Scientist: What surface does the binder cover on this target, a probable molybdenum cofactor guanylyltransferase from Halobacteria? These are the sequences.

Target: MVADRGEGQFGSESESESESESKSECEWASSPTGRTAVILAGGYSRRFGDADKAVAELAGTPMIRHVADRLAPVVETVVVNCRAEQRPAIREALADGVDPMFAVDPVPGRGPMSGILTGLRATHTDVVAVVACDMPFVDPDFVSSLFAQLSNADDTVDPEAIVPQLEFRHLQPTQAVYRTQPMIDACERALARGDSRVQDALAELESVVLDEHEVRERTVLESFENVNTQAKLEAVAKRL

Starting binder: MARATAERVGSGYLRVVLTRDGEPPRRGLFRYYEEADYFHVARFLVDTEAEHELIVEAIREVLAR

Folding the sequences together gives this model.
Amino acid sequence: MVADRGEGQFGSESESESESESKSECEWASSPTGRTAVILAGGYSRRFGDADKAVAELAGTPMIRHVADRLAPVVETVVVNCRAEQRPAIREALADGVDPMFAVDPVPGRGPMSGILTGLRATHTDVVAVVACDMPFVDPDFVSSLFAQLSNADDTVDPEAIVPQLEFRHLQPTQAVYRTQPMIDACERALARGDSRVQDALAELESVVLDEHEVRERTVLESFENVNTQAKLEAVAKRL
Amino acid sequence: MARATAERVGSGYLRVVLTRDGEPPRRGLFRYYEEADYFHVARFLVDTEAEHELIVEAIREVLAR
């Protein structure tokens, strides 16, 4: 007979009845429930030579594994957007870790907006983080703070995206959070017009731009570092 | 033809909107504070310097109030 396994799982709460009663259900409200991370892995790695950067090893661990492991505690579900031929290697890279859903590009090589749209269409939650697979230092606390900021609507402001901007001009749409359906709709409209830049979709949303001052209050800028060349991979590995 | 507006909204935001004929509006929300450099932050909304100047003018007008 299966009884109450959901309620009995608060082992960190001692048997104190008052503590479990007062806090356990509130902590579920602060959990990663209702959140998805889409990891973008489907781009071609032209600056990486023959290797697929998504599974290139950084300090003995595939790069996408670094990203997935950091995001796993912040979300309920991880979706990997990729090309069909990448799935076996990515599945191996994530073995014994996160169990991802795959969102395979129907047409490979169509750019990051197309990859985001493919990943979002596989998403079943109302809010989603989009993170590039070549950002192995992504800060889970920072991503969690972006999710929280998206939830803090008031009467006249109902954000549909929270997007960092660094160095006064460099939007970071591939370390950002979005409302799923509005972003799907914006990507579809932009692609129908022949636009291909993620910023063309963002401009149609109520997008909050998180400037570098606000970013530095929440994380270090190294959390946005792209490891997109073999030389950079080697240099970064020495720091780990 | 392009037109730009800016307005204070909610708890400490500026909403900036660029409108171009035959296209959906482009918009962004920016937290404002005295040190903010809004015209750099709003640059992703525009394709030309003329459009950027419209946005800068709209922001300056709102902040002067």
């Amino acid at each position: 007979m299966v009884a109450d396994r959901g309620e009995g799982q608060f082992g960190s709460e001692s048997e104190s009845e008052s503590e479990s009663e007062s806090k356990s259900e509130c902590e579920w409200a602060s959990s990663p429930t209702g959140r998805t991370a889409v990891i973008l892995a489907g781009g071609y790695s032209r600056r990486f030579g023959d290797a697929d950067k998504a599974v290139a090893e950084l300090a003995g661990t595939p790069m996408i594994r670094h990203v997935a492991d950091r995001l796993a505690p912040v979300v309920e579900t991880v979706v990997v957007n990729c090309r069909a031929e990448q799935r076996p290697a990515i599945r191996e890279a994530l073995a014994d870790g996160v169990d991802p859903m795959f969102a395979v590009d129907p047409v490979p090589g169509r750019g990051p907006m197309s990859g985001i749209l493919t990943g979002l269409r596989a998403t079943h939650t109302d809010v989603v983080a989009v993170v590039a697979c070549d950002m192995p230092f992504v800060d889970p606390d920072f991503v969690s703070s972006l999710f929280a900021q998206l939830s803090n609507a008031d009467d006249t402001v109902d954000p549909e995206a929270i997007v960092p901007q660094l160095e006064f001009r460099h939007l970071q749409p591939t370390q950002a959070v979005y409302r799923t359906q509005p972003m799907i709709d914006a990507c579809e409209r932009a692609l129908a017009r022949g636009d291909s830049r993620v910023q063309d979709a963002l401009a149609e949303l109520e997008s909050v731009v998180l400037d570098e001052h606000e970013v530095r209050e929440r994380t270090v800028l190294e959390s946005f570092e792209n490891v997109n060349t073999q030389a950079k991979l080697e240099a970064v590995a020495k720091r780990l | 033809m392009a037109r730009a507006t800016a307005e204070r909204v909610g708890s400490g935001y500026l909403r900036v909107v660029l409108t171009r004929d035959g296209e959906p509006p482009r918009r962004g929300l920016f937290r404002y504070y005295e040190e903010a450099d809004y015209f750099h932050v709003a640059r992703f909304l525009v394709d030309t310097e003329a459009e950027h100047e419209l946005i800068v003018e709209a922001i300056r007008e709102v902040l002067a109030r």

Colleague: It covers an exposed strand, target S207 to V209, and the loops and helices around it. The binder's third strand pairs with that edge through backbone hydrogen bonds. Target V157, F168, L171, V208 and V209 offer nonpolar surface, flanked by the acidic D200, E206, D211 and E214 and the basic R197. All structures and outcomes here are computed, so each verdict reflects a predicted interface, with no measured affinity behind it.

Scientist: Each round mutates the best design so far, the template. What does R15M do in the first?

Colleague: Binder R15, on the second strand, forms a salt bridge with target E206. The mutant is far less likely to bind, by the model, which cannot place it reliably. Methionine is long but uncharged, so the lost charge pairing is the probable cause.

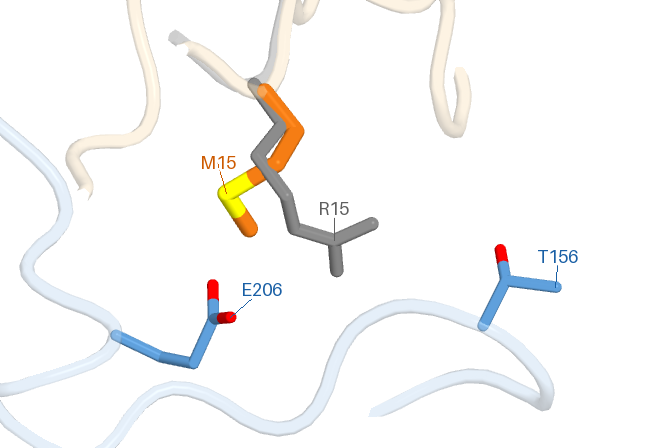
R15M overlaid on the template's pose near target T156 and E206, with the old side chain gray, the new one orange and target residues blue. In every panel, a dashed line is a polar contact in that particular model; the description keeps to bonds found in a majority of the models.

Scientist: What about R27A, on the third strand?

Colleague: Binder R27 makes a backbone hydrogen bond with target A203 and lies against L205 and E206. The mutation is expected to reduce affinity. Alanine keeps the backbone bond but loses both other contacts, which suggests that a longer side chain is useful here.

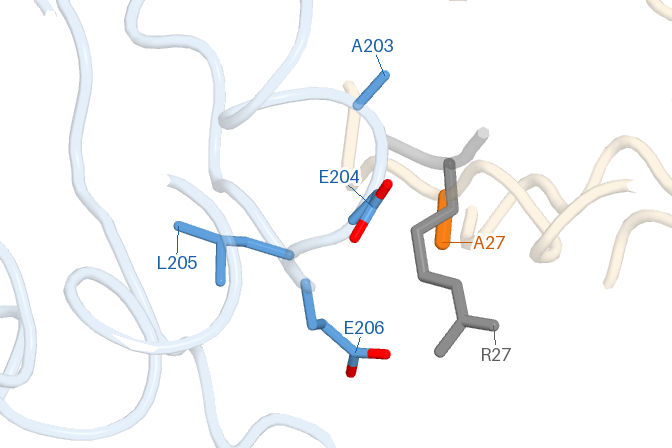
R27A beside target A203, E204, L205 and E206.

Scientist: And P25Y?

Colleague: Binder P25 sits in the loop before that strand, only grazing target A203 and E204. The variant comes out far behind in the prediction, with no dependable binding mode. Such faint contacts don't explain that, though proline's rigidity may help shape the loop.

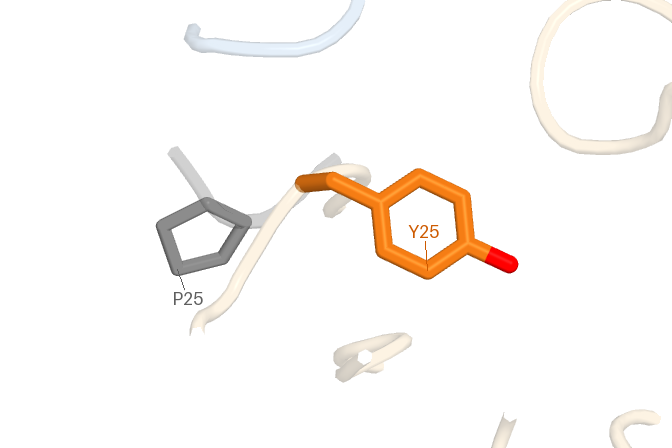
P25Y, with no target residue close enough to be drawn.

Scientist: How does V9N fare?

Colleague: Binder V9, on the first strand, rests against target V157. The mutant is inferior by the score. Asparagine still touches V157, but the backbone of binder G10 and S11 loses its hydrogen bonds to target T156 and D154. A polar amide is probably a poorer partner for valine, and may shift the adjoining loop.

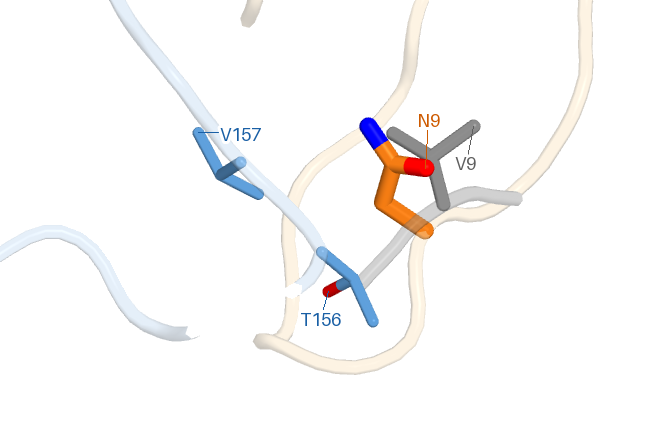
V9N beside target T156 and V157.

Scientist: Next is Y13H/F30I/D47E. What do those positions touch?

Colleague: Binder Y13 on the second strand meets target V208, F30 on the third meets V209, and D47 in a loop forms a salt bridge with R197. This variant is expected to be a much weaker binder, and its placement is uncertain. Shrinking two aromatic side chains could uncover the target's valines, but this round cannot separate the three mutations.

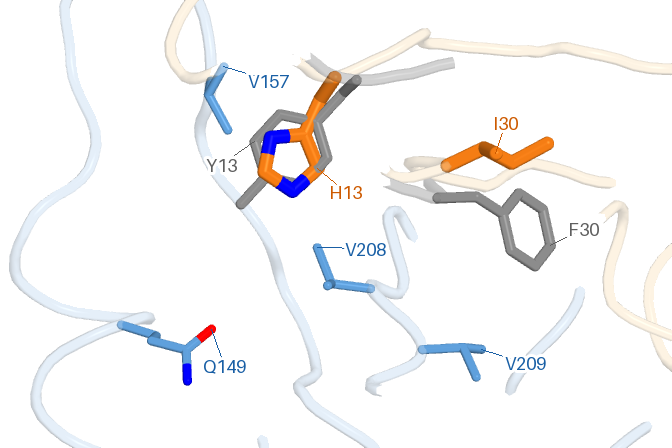
Y13H and F30I with target Q149, V157, V208 and V209.

Scientist: What happens with V9I/R27Y/F30M?

Colleague: In the template, binder V9 touches target V157, R27 runs along A203, L205 and E206, and F30 covers V209. The combination is expected to reduce affinity sharply. No trustworthy complex emerges, so there are no new contacts to read. Losing a positive charge near E206 might contribute, as might either nonpolar swap.

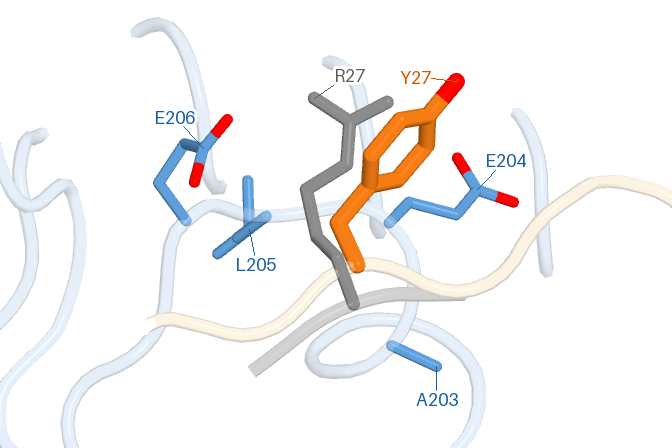
R27Y with target A203, E204, L205 and E206.

Scientist: And Y13W/R27K/L45K?

Colleague: Binder Y13 contacts target V208, R27 lies by L205 and E206, and L45, in the helix, just brushes A203. By the model, the mutant is much less likely to bind, and it finds no convincing position. Tryptophan may crowd the interface, or a charge at 45 may disturb the binder's own packing, but no mutation can be singled out.

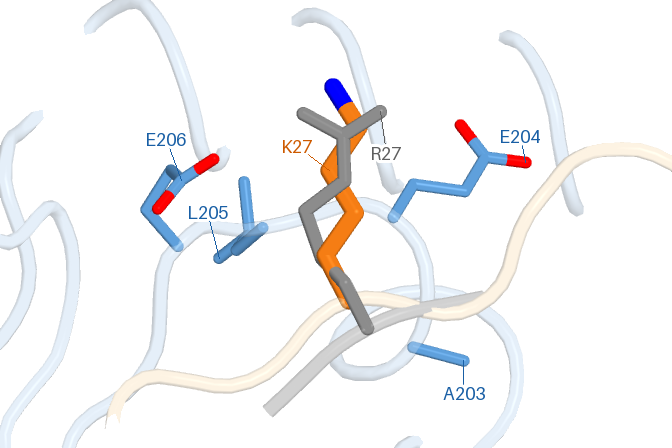
R27K with target A203, E204, L205 and E206.

Scientist: What does R31V do?

Colleague: Binder R31, on the third strand, lies against target E214 and forms a salt bridge with it. The variant is markedly inferior by the score. Valine hardly reaches E214, although binder Y33 picks up a hydrogen bond to it. I infer that this acidic spot suits a long, positive side chain better than a short, nonpolar one.

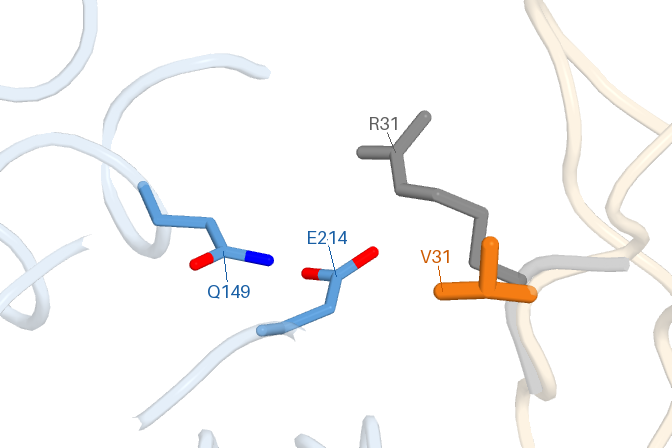
R31V near target Q149 and E214.

Scientist: What about D47E alone?

Colleague: It lengthens the binder's acidic partner for target R197. The prediction comes out about level, so the template stays. Glutamate keeps the salt bridge, suggesting that either length serves, and pointing to Y13H, F30I or both in the earlier triple. The bond from binder S11 to target D154 disappears here too, so losing it need not be costly.

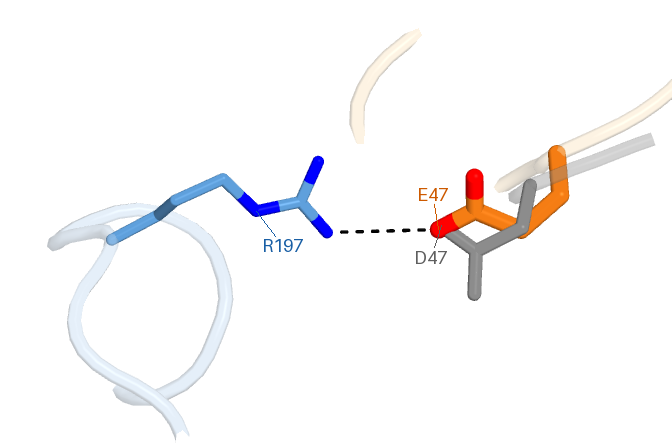
D47E beside target R197.

Scientist: How about L29F?

Colleague: Binder L29 is central to the strand pairing, with backbone hydrogen bonds to target S207 and V209 and side-chain contact with E206 and V208. The mutant is expected to be a weaker binder. Phenylalanine keeps all that and adds contact with V157 and S207, but binder R26 loses its salt bridge to target D200, and R27 leaves L205. The ring may nudge the strand out of its fit.

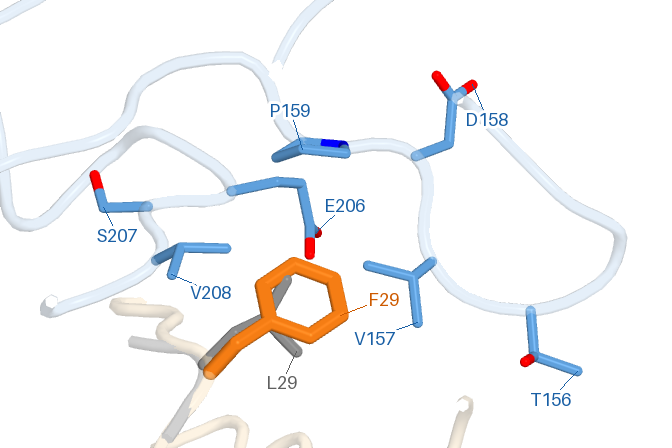
L29F among target T156 to P159 and E206 to V208.

Scientist: And V9F?

Colleague: That replaces the binder valine resting on target V157, and it comes out a long way behind in the prediction. The ring touches both T156 and V157, while the salt bridge from binder R26 to target D200 is lost. Together with V9N, this suggests a site suited to a small nonpolar side chain.

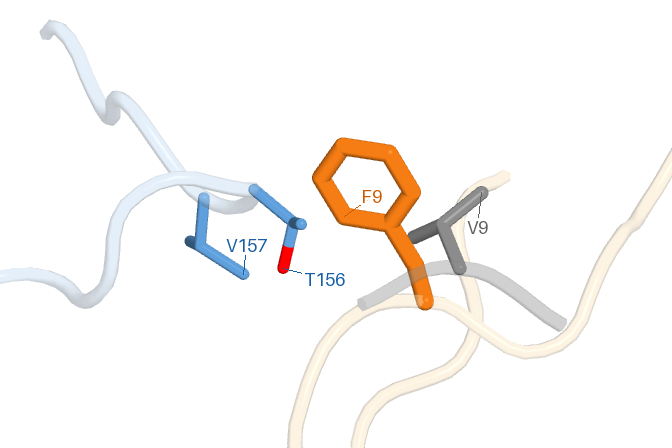
V9F beside target T156 and V157.

Scientist: What comes of P24D/R27K/F30Q?

Colleague: Binder P24, in a loop, touches target R193 and E204, while R27 lies along L205 and E206, and F30 covers V209. A large drop in affinity is expected, and the model settles on no reliable arrangement. Aspartate could repel E204, and glutamine removes a nonpolar face from V209, but the individual effects are unresolved.

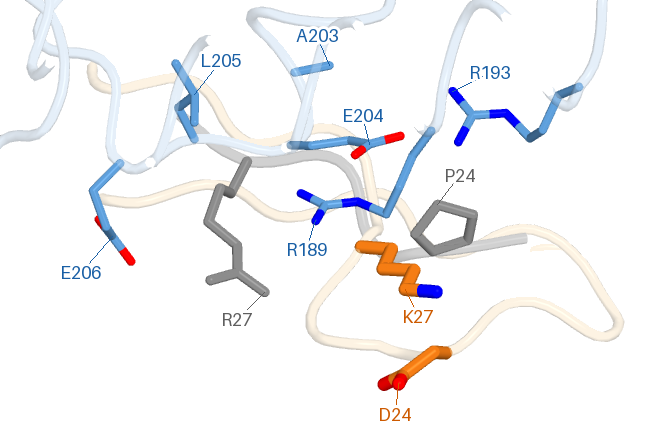
R27K and P24D overlaid on the template's pose, with target R189, R193 and A203 to E206.

Scientist: Then R31K/H40W/V41W?

Colleague: Binder R31 pairs with target E214, H40 in a loop touches F168, and V41 in the helix touches V209. This variant is superior by the score and becomes the template. K31 stays against E214, though without the salt bridge. W40 spreads over F168 and R169, and its backbone hydrogen-bonds to Q165, while W41 only skims Q165 and D211. The broader ring at 40 is a plausible source of the gain, but none of the three is tested alone.

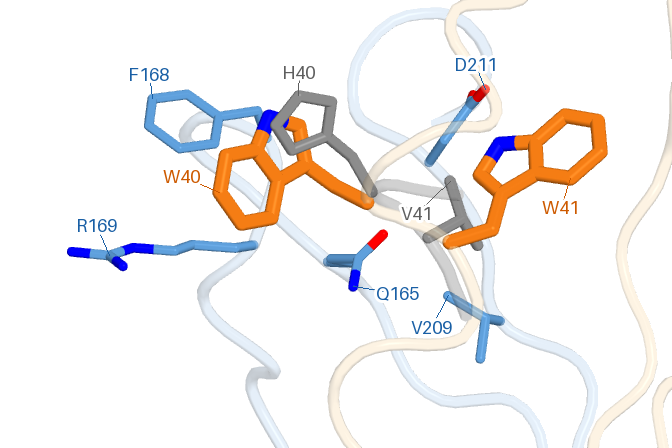
H40W and V41W with target Q165, F168, R169, V209 and D211.

Scientist: What does R27K do by itself on that template?

Colleague: Here binder R27 keeps its backbone bond to target A203 and also hydrogen-bonds to the backbone of E204. The mutation is expected to enhance affinity, and it is carried forward. Lysine retains the A203 bond, lies along L205 and E206, and forms a salt bridge with E206, probably because its length places the charge well. The two earlier triples containing R27K may have suffered from their other mutations, although their template also differed.

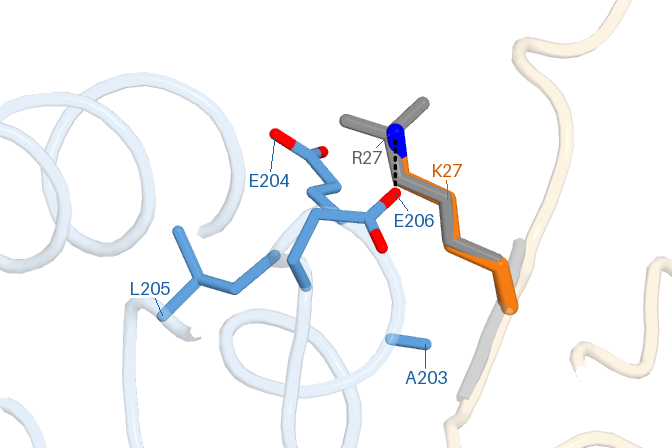
R27K beside target A203, E204, L205 and E206.

Scientist: And G28A?

Colleague: Binder G28, on the third strand, makes only glancing contact with target S207. The mutant is more likely to bind, by the model, and becomes the template. Alanine lightly touches S207 and V209, which hardly explains the gain. Its backbone is less flexible than glycine's, so it may steady the pairing strand.

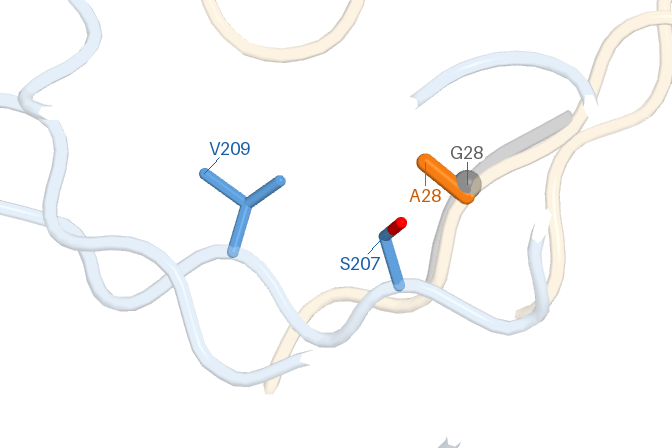
G28A near target S207 and V209.

Scientist: Which design is best overall?

Colleague: That last one, carrying R27K/G28A/R31K/H40W/V41W. It is expected to be a much stronger binder than the start, and its interface is predicted with confidence.

Final binder: MARATAERVGSGYLRVVLTRDGEPPRKALFKYYEEADYFWWARFLVDTEAEHELIVEAIREVLAR

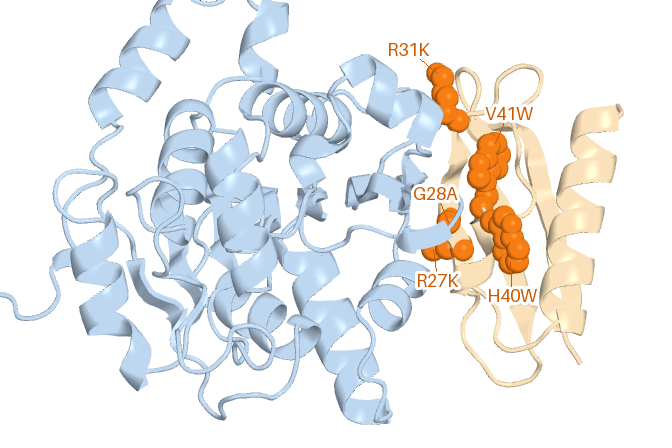
The whole final complex, with the target pale blue, the binder pale orange and side chains that differ from the start as orange spheres.

Scientist: So what does this target want from a binder?

Colleague: The predictions favor a strand paired with target S207 to V209, with alanine at binder 28 and leucine at 29. They favor long, positive side chains facing the target's acids: binder R15 and K27 at E206, and K31 by E214. Binder R26 also pairs with target D200, and either acid at 47 serves for R197.

The nonpolar contacts come from a compact binder V9 on target V157, Y13 on V157 and V208, F30 on V209, and F44 on L171 and V209. Binder W40 covers target F168 and R169, and W41 hydrogen-bonds to D211 in the final model, though both are supported only as part of a group.

The predictions argue against uncharged replacements at binder 15, 27 or 31, phenylalanine at 9 or 29, asparagine at 9, and tyrosine in place of P25. Replacing Y13 or F30 also looks risky, but that evidence comes only from combined mutations.